# Side-chain swaps in a nanobody against a DUF4936 protein

The target is a DUF4936 domain-containing protein from Pseudomonadota.

Target sequence: MPCSYYIYYRVAPDKVEDCGPKIRELLAAVEKKTGITGRLLRKRGEPLLWMEVYEHVRDEAQFEWEVADIADQLKVKECLEADTTRHVECFETNA

Starting nanobody, numbered sequentially along the chain: EVQLVESGGGLVQAGGSLRLSCVASGITISDNLLAWYRQPPGNERDWVATIYGSTTYYADSVKGRFTVSRDNAKNTLYLQMNSLEPEDTATYYCWDYDSHIWGQGTLVTVSS

This is the structural model for those sequences.
């Protein structure tokens, strides 16, 4: 059963300008390595809460490794609110 | 076309006050994330303050001295700067998150 990944986090107010380009680069690199096209969303009313969405992931182990590795290489953690992390949730289709 | 135009900069003595304005066109700023940055002479651009809705955020170096606000009817972002110090000398820029557009900047010089 394919899984959809929802990866969300809070961006530090002083890092918003820097963080946008980093995440766009992350999405492109993930697509290049996995074939999975991601989307970047922000929460209405809470614009510093961002979410990446990746649908129809079949090779979960490869996907999770690639996303984590690319996020680490791009130093995405440096854009996040202090003492917070990227939260990863995986949802199966057809609830 | 989105444009942001800063004004209100100038020369002021330490301890003085200035209010900067950033007039926006091509966007409606009422629900946007907007920010002030500054670039001291010979240094990199630093974040100063952010406003989203009624929520504001400030760099530690300006807390208690600077207040960011906006007037939605005038489509204008403000930065009230009080108790200015020579270290506040910089070109001040406004920035809009959604358009990624920067203003041209307004120079603030604080003399001792």
């Amino acid at each position: 059963m394919p899984c959809s990944y929802y990866i969300y986090y809070r961006v530090a107010p002083d890092k918003v300008e820097d963080c946008g380009p980093k995440i766009r680069e992350l999405l492109a690199a993930v697509e290049k390595k996995t074939g999975i096209t991601g989307r970047l969303l922000r929460k209405r009313g809470e614009p510093l809460l961002w979410m990446e969405v990746y649908e129809h992931v079949r090779d979960e182990a490869q996907f999770e490794w690639e996303v984590a590795d690319i996020a680490d290489q791009l130093k995405v953690k440096e854009c996040l609110e202090a003492d917070t992390t990227r939260h990863v949730e995986c949802f199966e289709t057809n609830a | 076309e989105v444009q942001l135009v800063e004004s209100g900069g100038g020369l002021v003595q330490a301890g003085g006050s200035l209010r900067l304005s950033c007039v926006a066109s091509g966007i409606t700023i009422s629900d946007n994330l907007l920010a002030w940055y500054r670039q001291p002479p010979g240094n990199e651009r630093d974040w100063v303050a952010t406003i989203y809705g009624s929520t504001t955020y400030y760099a530690d170096s300006v807390k208690g001295r600077f207040t960011v606000s906006r007037d939605n009817a005038k489509n204008t972002l403000y930065l009230q700067m009080n108790s200015l110090e020579p270290e506040d000398t910089a070109t001040y820029y406004c920035w809009d998150y959604d358009s990624h557009i920067w203003g041209q900047g307004t120079l603030v010089t604080v003399s001792s």

None of these binders has been made or tested, and all structures and outcomes are computed.

## Trial 1

Q: Binder Y52, in CDR2, rests against target loop residues G45 and P47. Is swapping Y to N at position 52 predicted to tighten binding?

A: No, predicted binding is weaker. The variant has no reliable pose, but asparagine probably offers too little surface to cover this loop.

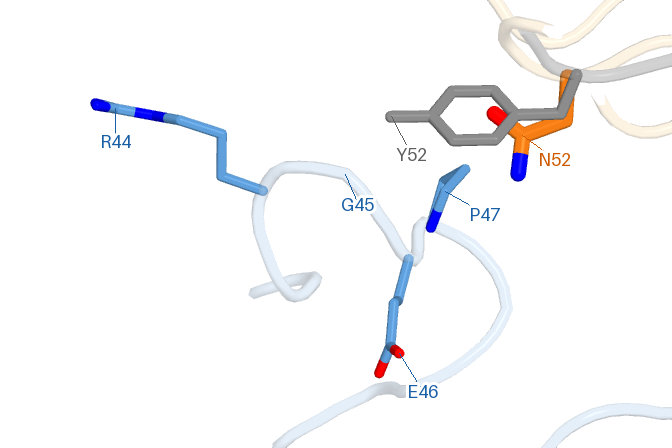
Y to N at position 52 near target G45 and P47, with the old side chain gray, the new one orange and target residues blue. Each close-up shows one of several predicted models, with close polar atoms joined by dashes; a bond that most other predictions lack is treated as absent in the text.

## Trial 2

Q: Binder D98, in CDR3, forms a salt bridge with target R42. Does D to K at position 98 enhance modelled binding?

A: No, it diminishes it. The binder's placement becomes uncertain, plausibly because two positive charges would now face each other.

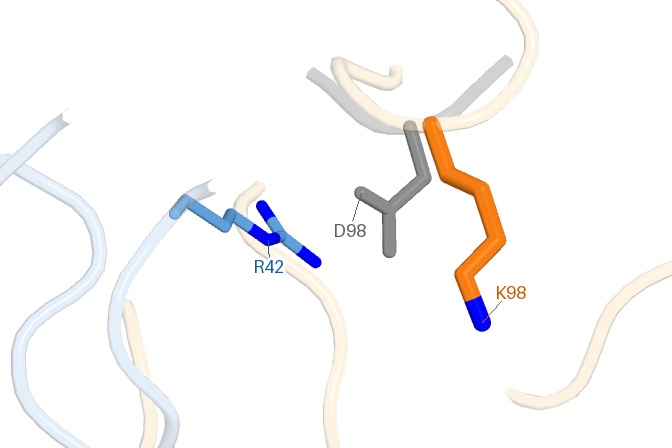
D to K at position 98, with target R42.

## Trial 3

Q: In CDR3, Y97 lies against target V16, R42 and W50, while H100 grazes target R24. Would Y to H at position 97, with H to D at position 100, hurt predicted binding?

A: No, likely no real effect, and the parent stays. Without a dependable pose, contacts cannot explain this result.

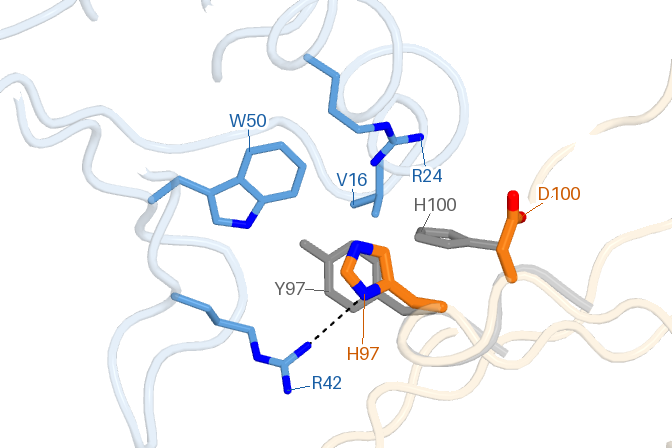
Y to H at position 97 and H to D at position 100, with target V16, R24, R42 and W50.

## Trial 4

Q: CDR2's T56 has no consistent target contact, and H100 skims target R24. Do T to P at position 56 and H to K at position 100 favor modelled binding or disfavor it?

A: They disfavor it, and the pose is unresolved. Lysine could repel R24, or proline could strain CDR2.

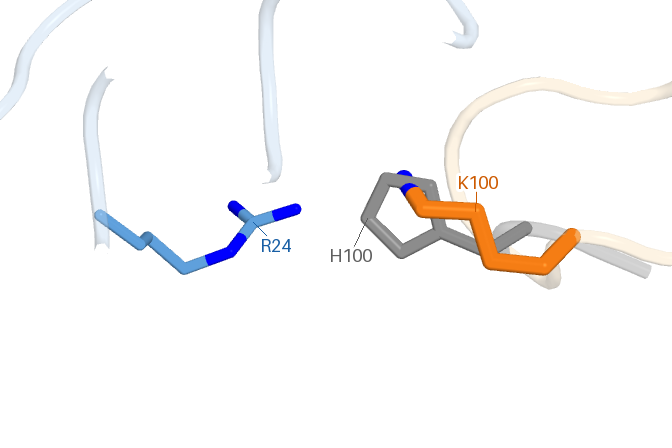
H to K at position 100, with target R24.

## Trial 5

Q: CDR2's Y57 contacts target P13 and L48, and Y97 contacts target V16, R42 and W50. With Y to D at position 57 and Y to M at position 97, is tighter binding predicted?

A: Yes, and this variant becomes the parent. D57 keeps only P13, M97 trades W50 for P47, and binder Y52 exchanges target G45 for L48. Flexible methionine may fit better than a ring, though neither swap is tried alone.

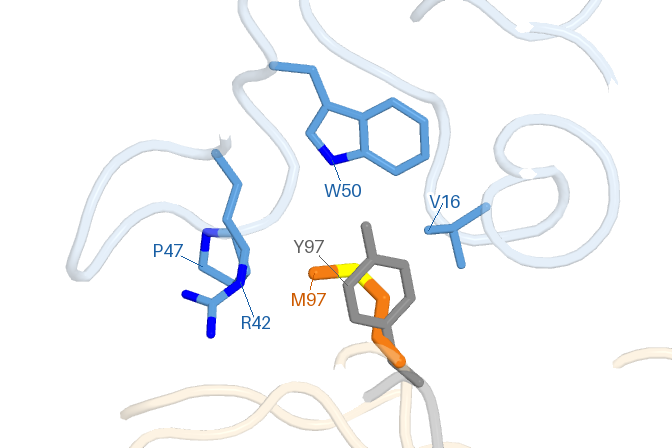
Y to M at position 97, with target V16, R42, P47 and W50.

## Trial 6

Q: Y52 now covers target P47 and L48, and D98 pairs with target R42. Is predicted binding enhanced by Y to M at position 52 and D to Y at position 98?

A: No, it is greatly diminished, with no trustworthy pose. Losing a ring against the loop and a charge pair together may be too costly.

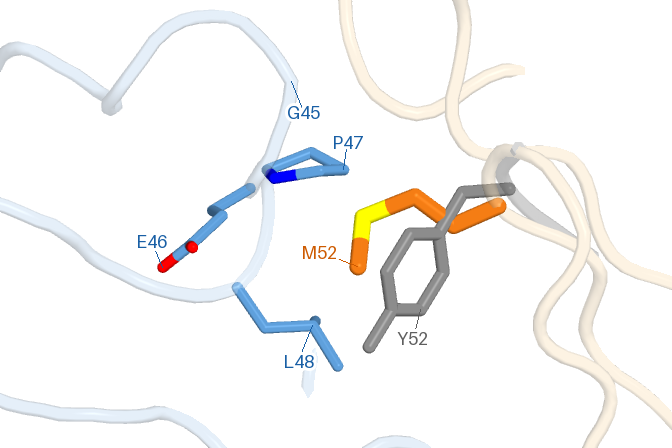
Y to M at position 52, overlaid on the parent's pose near target P47 and L48.

## Trial 7

Q: CDR1's L33 touches target P47 and L48, and CDR3's W95 lies on target helix residues V16 and E17. Would L to V at position 33 and W to K at position 95 hurt modelled binding?

A: Yes, badly, and the pose is uncertain. Both swaps remove nonpolar surface, which any attraction between lysine and E17 apparently cannot offset.

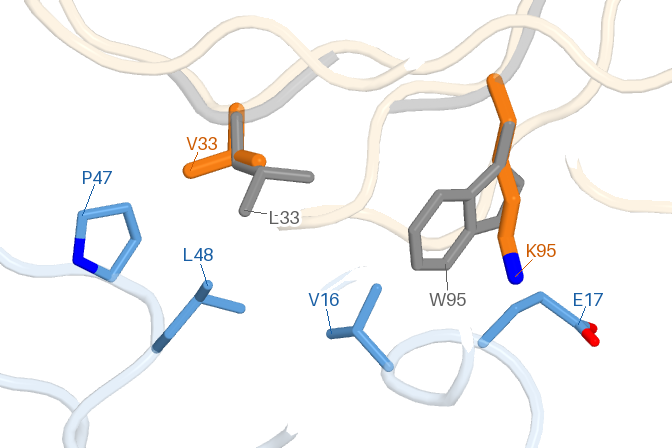
L to V at position 33 and W to K at position 95, overlaid on the parent's pose near target V16, E17, P47 and L48.

## Trial 8

Q: CDR2's T50 only brushes target P13. Does T to D at position 50 favor predicted binding or disfavor it?

A: It strongly disfavors it, leaving no reliable pose. So light a contact hardly explains this, although burying an unpaired charge beside proline could.

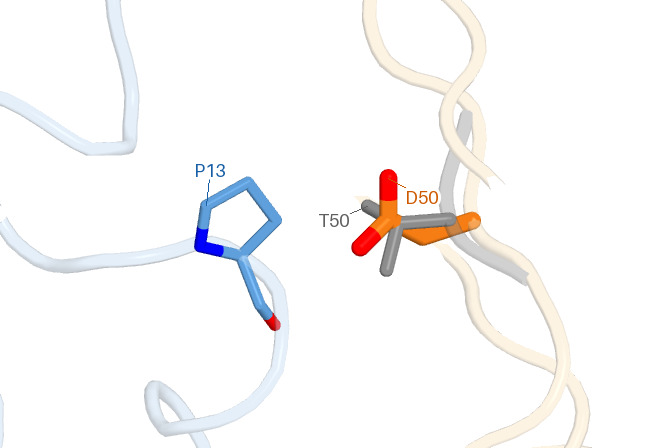
T to D at position 50, overlaid on the parent's pose near target P13.

## Trial 9

Q: D57 sits against target P13. Is the variant with D to E at position 57 expected to bind more tightly?

A: No, predicted binding is essentially unchanged, so D57 stays. E57 also touches only P13, suggesting that its extra length reaches nothing useful.

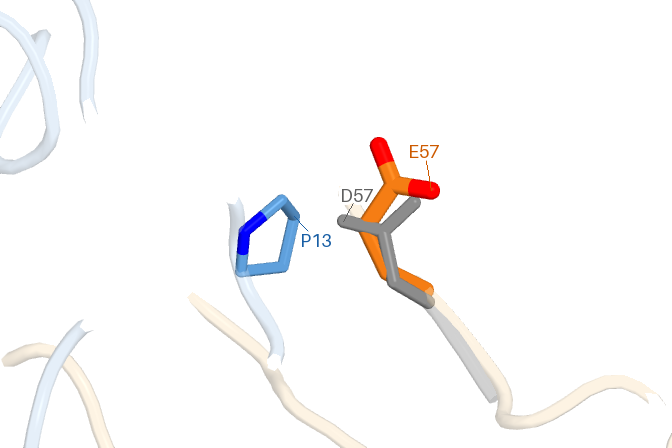
D to E at position 57, with target P13.

## Trial 10

Q: D98 holds its salt bridge to target R42. Is computed binding enhanced by D to W at position 98?

A: No, it is diminished. W98 lies against R42, but that packing seems a poor substitute for a polar bond.

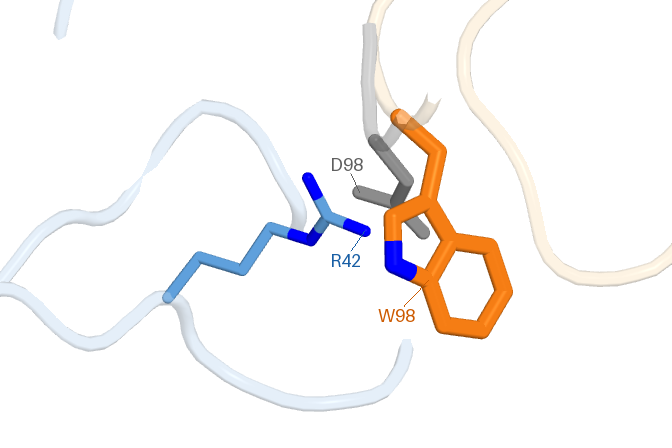
D to W at position 98, with target R42.

## Trial 11

Q: Would D to N at position 98, replacing the same partner of target R42, hurt predicted binding?

A: No, likely no real effect, and D98 stays. N98 hydrogen-bonds to R42, so a well-placed acceptor appears sufficient even without a charge.

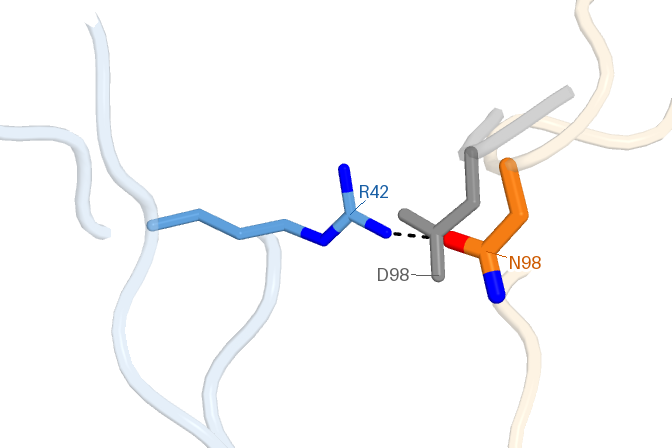
D to N at position 98, with target R42.

## Trial 12

Q: T50 grazes target P13, and M97 nestles against target V16, R42 and P47. Do T to V at position 50 and M to W at position 97 favor modelled binding or disfavor it?

A: They disfavor it heavily, and no clear pose emerges. Tryptophan may crowd its site, or the loss of threonine's hydroxyl may matter.

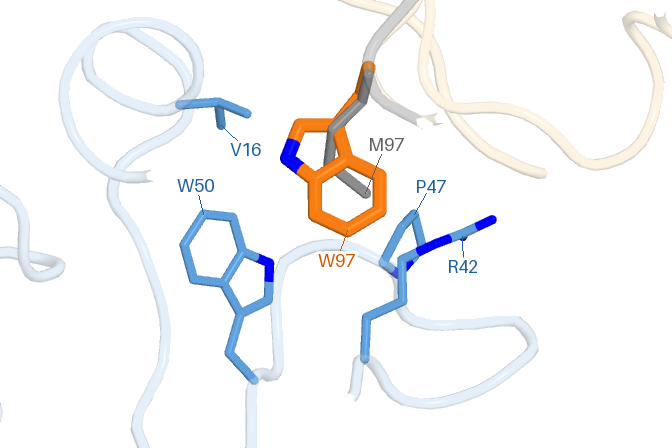
M to W at position 97, with target V16, R42, P47 and W50.

## Trial 13

Q: W95 covers target V16 and E17, and H100, in this model of the parent, hydrogen-bonds to target R24. Do W to E at position 95 and H to D at position 100 tighten predicted binding?

A: No, it is far weaker, with the pose in doubt. Glutamate would remove a broad ring and put like charge near E17, though the two swaps cannot be separated.

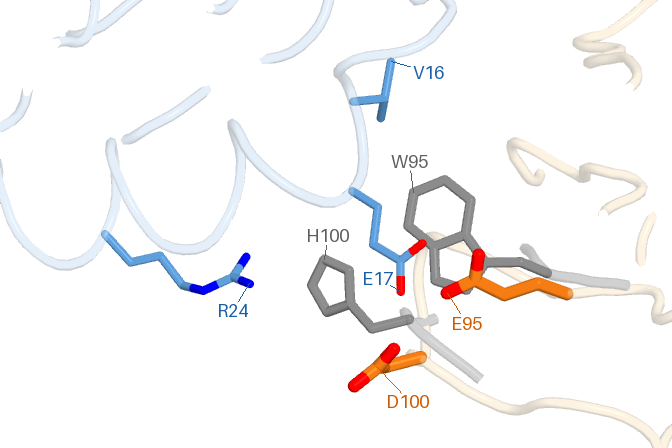
W to E at position 95 and H to D at position 100, with target V16, E17 and R24.

## Trial 14

Q: Y52 rests on target P47 and L48, and D98 bridges to target R42. Is modelled binding enhanced by Y to W at position 52 and D to T at position 98?

A: No, it is diminished. The binder adopts a different pose, with W52 against target L41, K43, L49, W50 and M51, and T98 without a steady partner. This new packing apparently fails to replace the original arrangement.

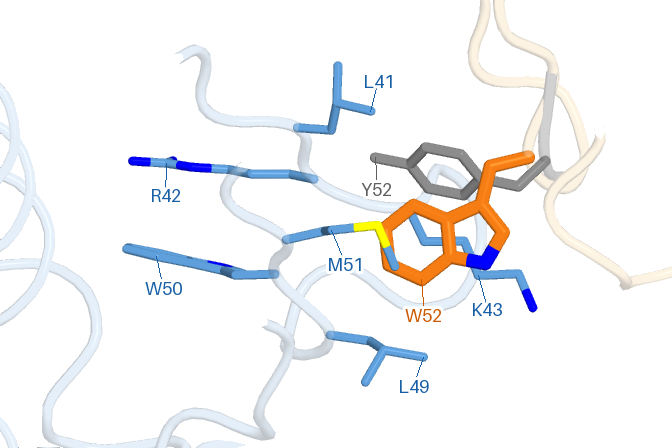
Y to W at position 52, with the parent overlaid on the new pose near target L41, K43, L49, W50 and M51.

## Trial 15

Q: D57 touches target P13, and M97 touches target V16, R42 and P47. Would D to Y at position 57 and M to Q at position 97 hurt predicted binding?

A: No, they should help greatly, and this becomes the parent. Y57 regains L48, while Q97 keeps V16 and R42 and hydrogen-bonds to the P47 backbone. Elsewhere, binder L33 reaches target V16, T50 hydrogen-bonds to the target's P13 backbone, and Y52 hydrogen-bonds to target R10.

With Y57 restored, only Q97 differs from the start, so it accounts for the gain over that design. Its slim chain and polar tip probably let the whole interface seat better.

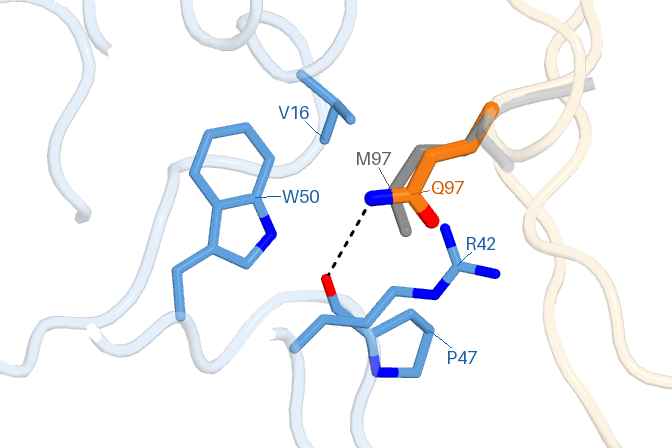
M to Q at position 97, with target V16, R42, P47 and W50.

## Trial 16

Q: T50 bonds to the target's P13 backbone, and Y57 covers target P13 and L48. Do T to M at position 50 and Y to V at position 57 favor computed binding or disfavor it?

A: They strongly disfavor it. M50 touches P13 and L48 but loses the hydrogen bond, and V57 reaches only P13. Binder L33 loses target V16 and Y52 loses its bond to target R10, suggesting a wider loosening.

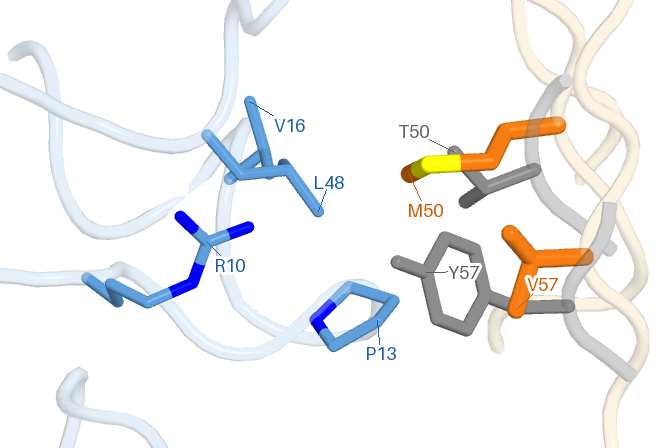
T to M at position 50 and Y to V at position 57, with target R10, P13, V16 and L48.

## Trial 17

Q: H100 makes only glancing contact with target R24. With H to E at position 100, is the binder predicted to bind more tightly?

A: Yes, and the swap is kept. E100 forms a salt bridge with R24, the likely source of the gain. Aspartate here brought no improvement, but was only tried alongside other swaps.

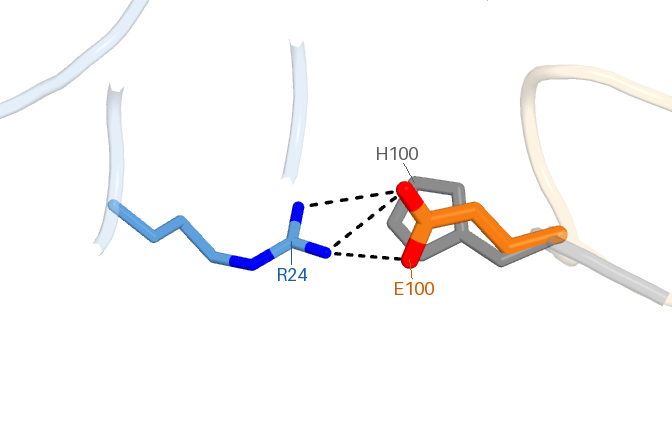
H to E at position 100, with target R24.

## What this target wants

The best design carries Y to Q at position 97 and H to E at position 100. It is predicted to bind far better than the start, with a confidently modelled interface.

Final sequence: EVQLVESGGGLVQAGGSLRLSCVASGITISDNLLAWYRQPPGNERDWVATIYGSTTYYADSVKGRFTVSRDNAKNTLYLQMNSLEPEDTATYYCWDQDSEIWGQGTLVTVSS

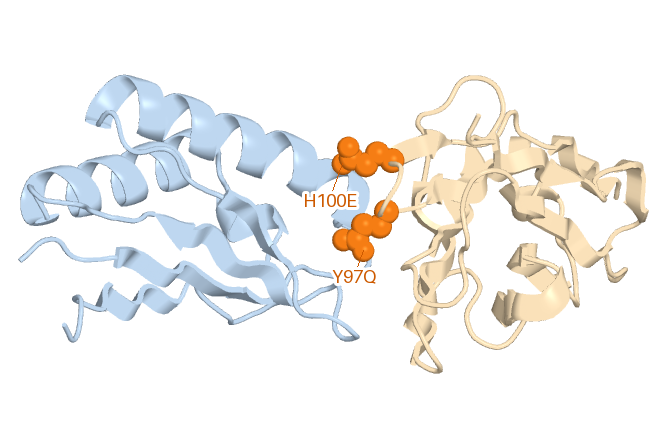
The final complex, with the target pale blue, the binder pale orange and side chains changed from the start as orange spheres.

The predictions favor nonpolar and aromatic cover from binder L33, Y52 and Y57 over the target's P47 and L48 loop, and from W95 over target V16 and E17. Framework W47 (on target P13 and D14) and W102 (on target E17) also contribute contacts, but are never swapped.

Polar groups appear to secure this packing. Binder T50 and Q97 bond to the target backbone at P13 and P47, respectively, and Y52 bonds to target R10. The predictions favor D or N at position 98 for target R42, and E at position 100 for target R24.

They disfavor lysine or tryptophan at position 98, aspartate at position 50 and asparagine at position 52. Less certainly, since these swaps come in pairs, they also argue against charge at position 95, tryptophan at position 97 and lysine at position 100.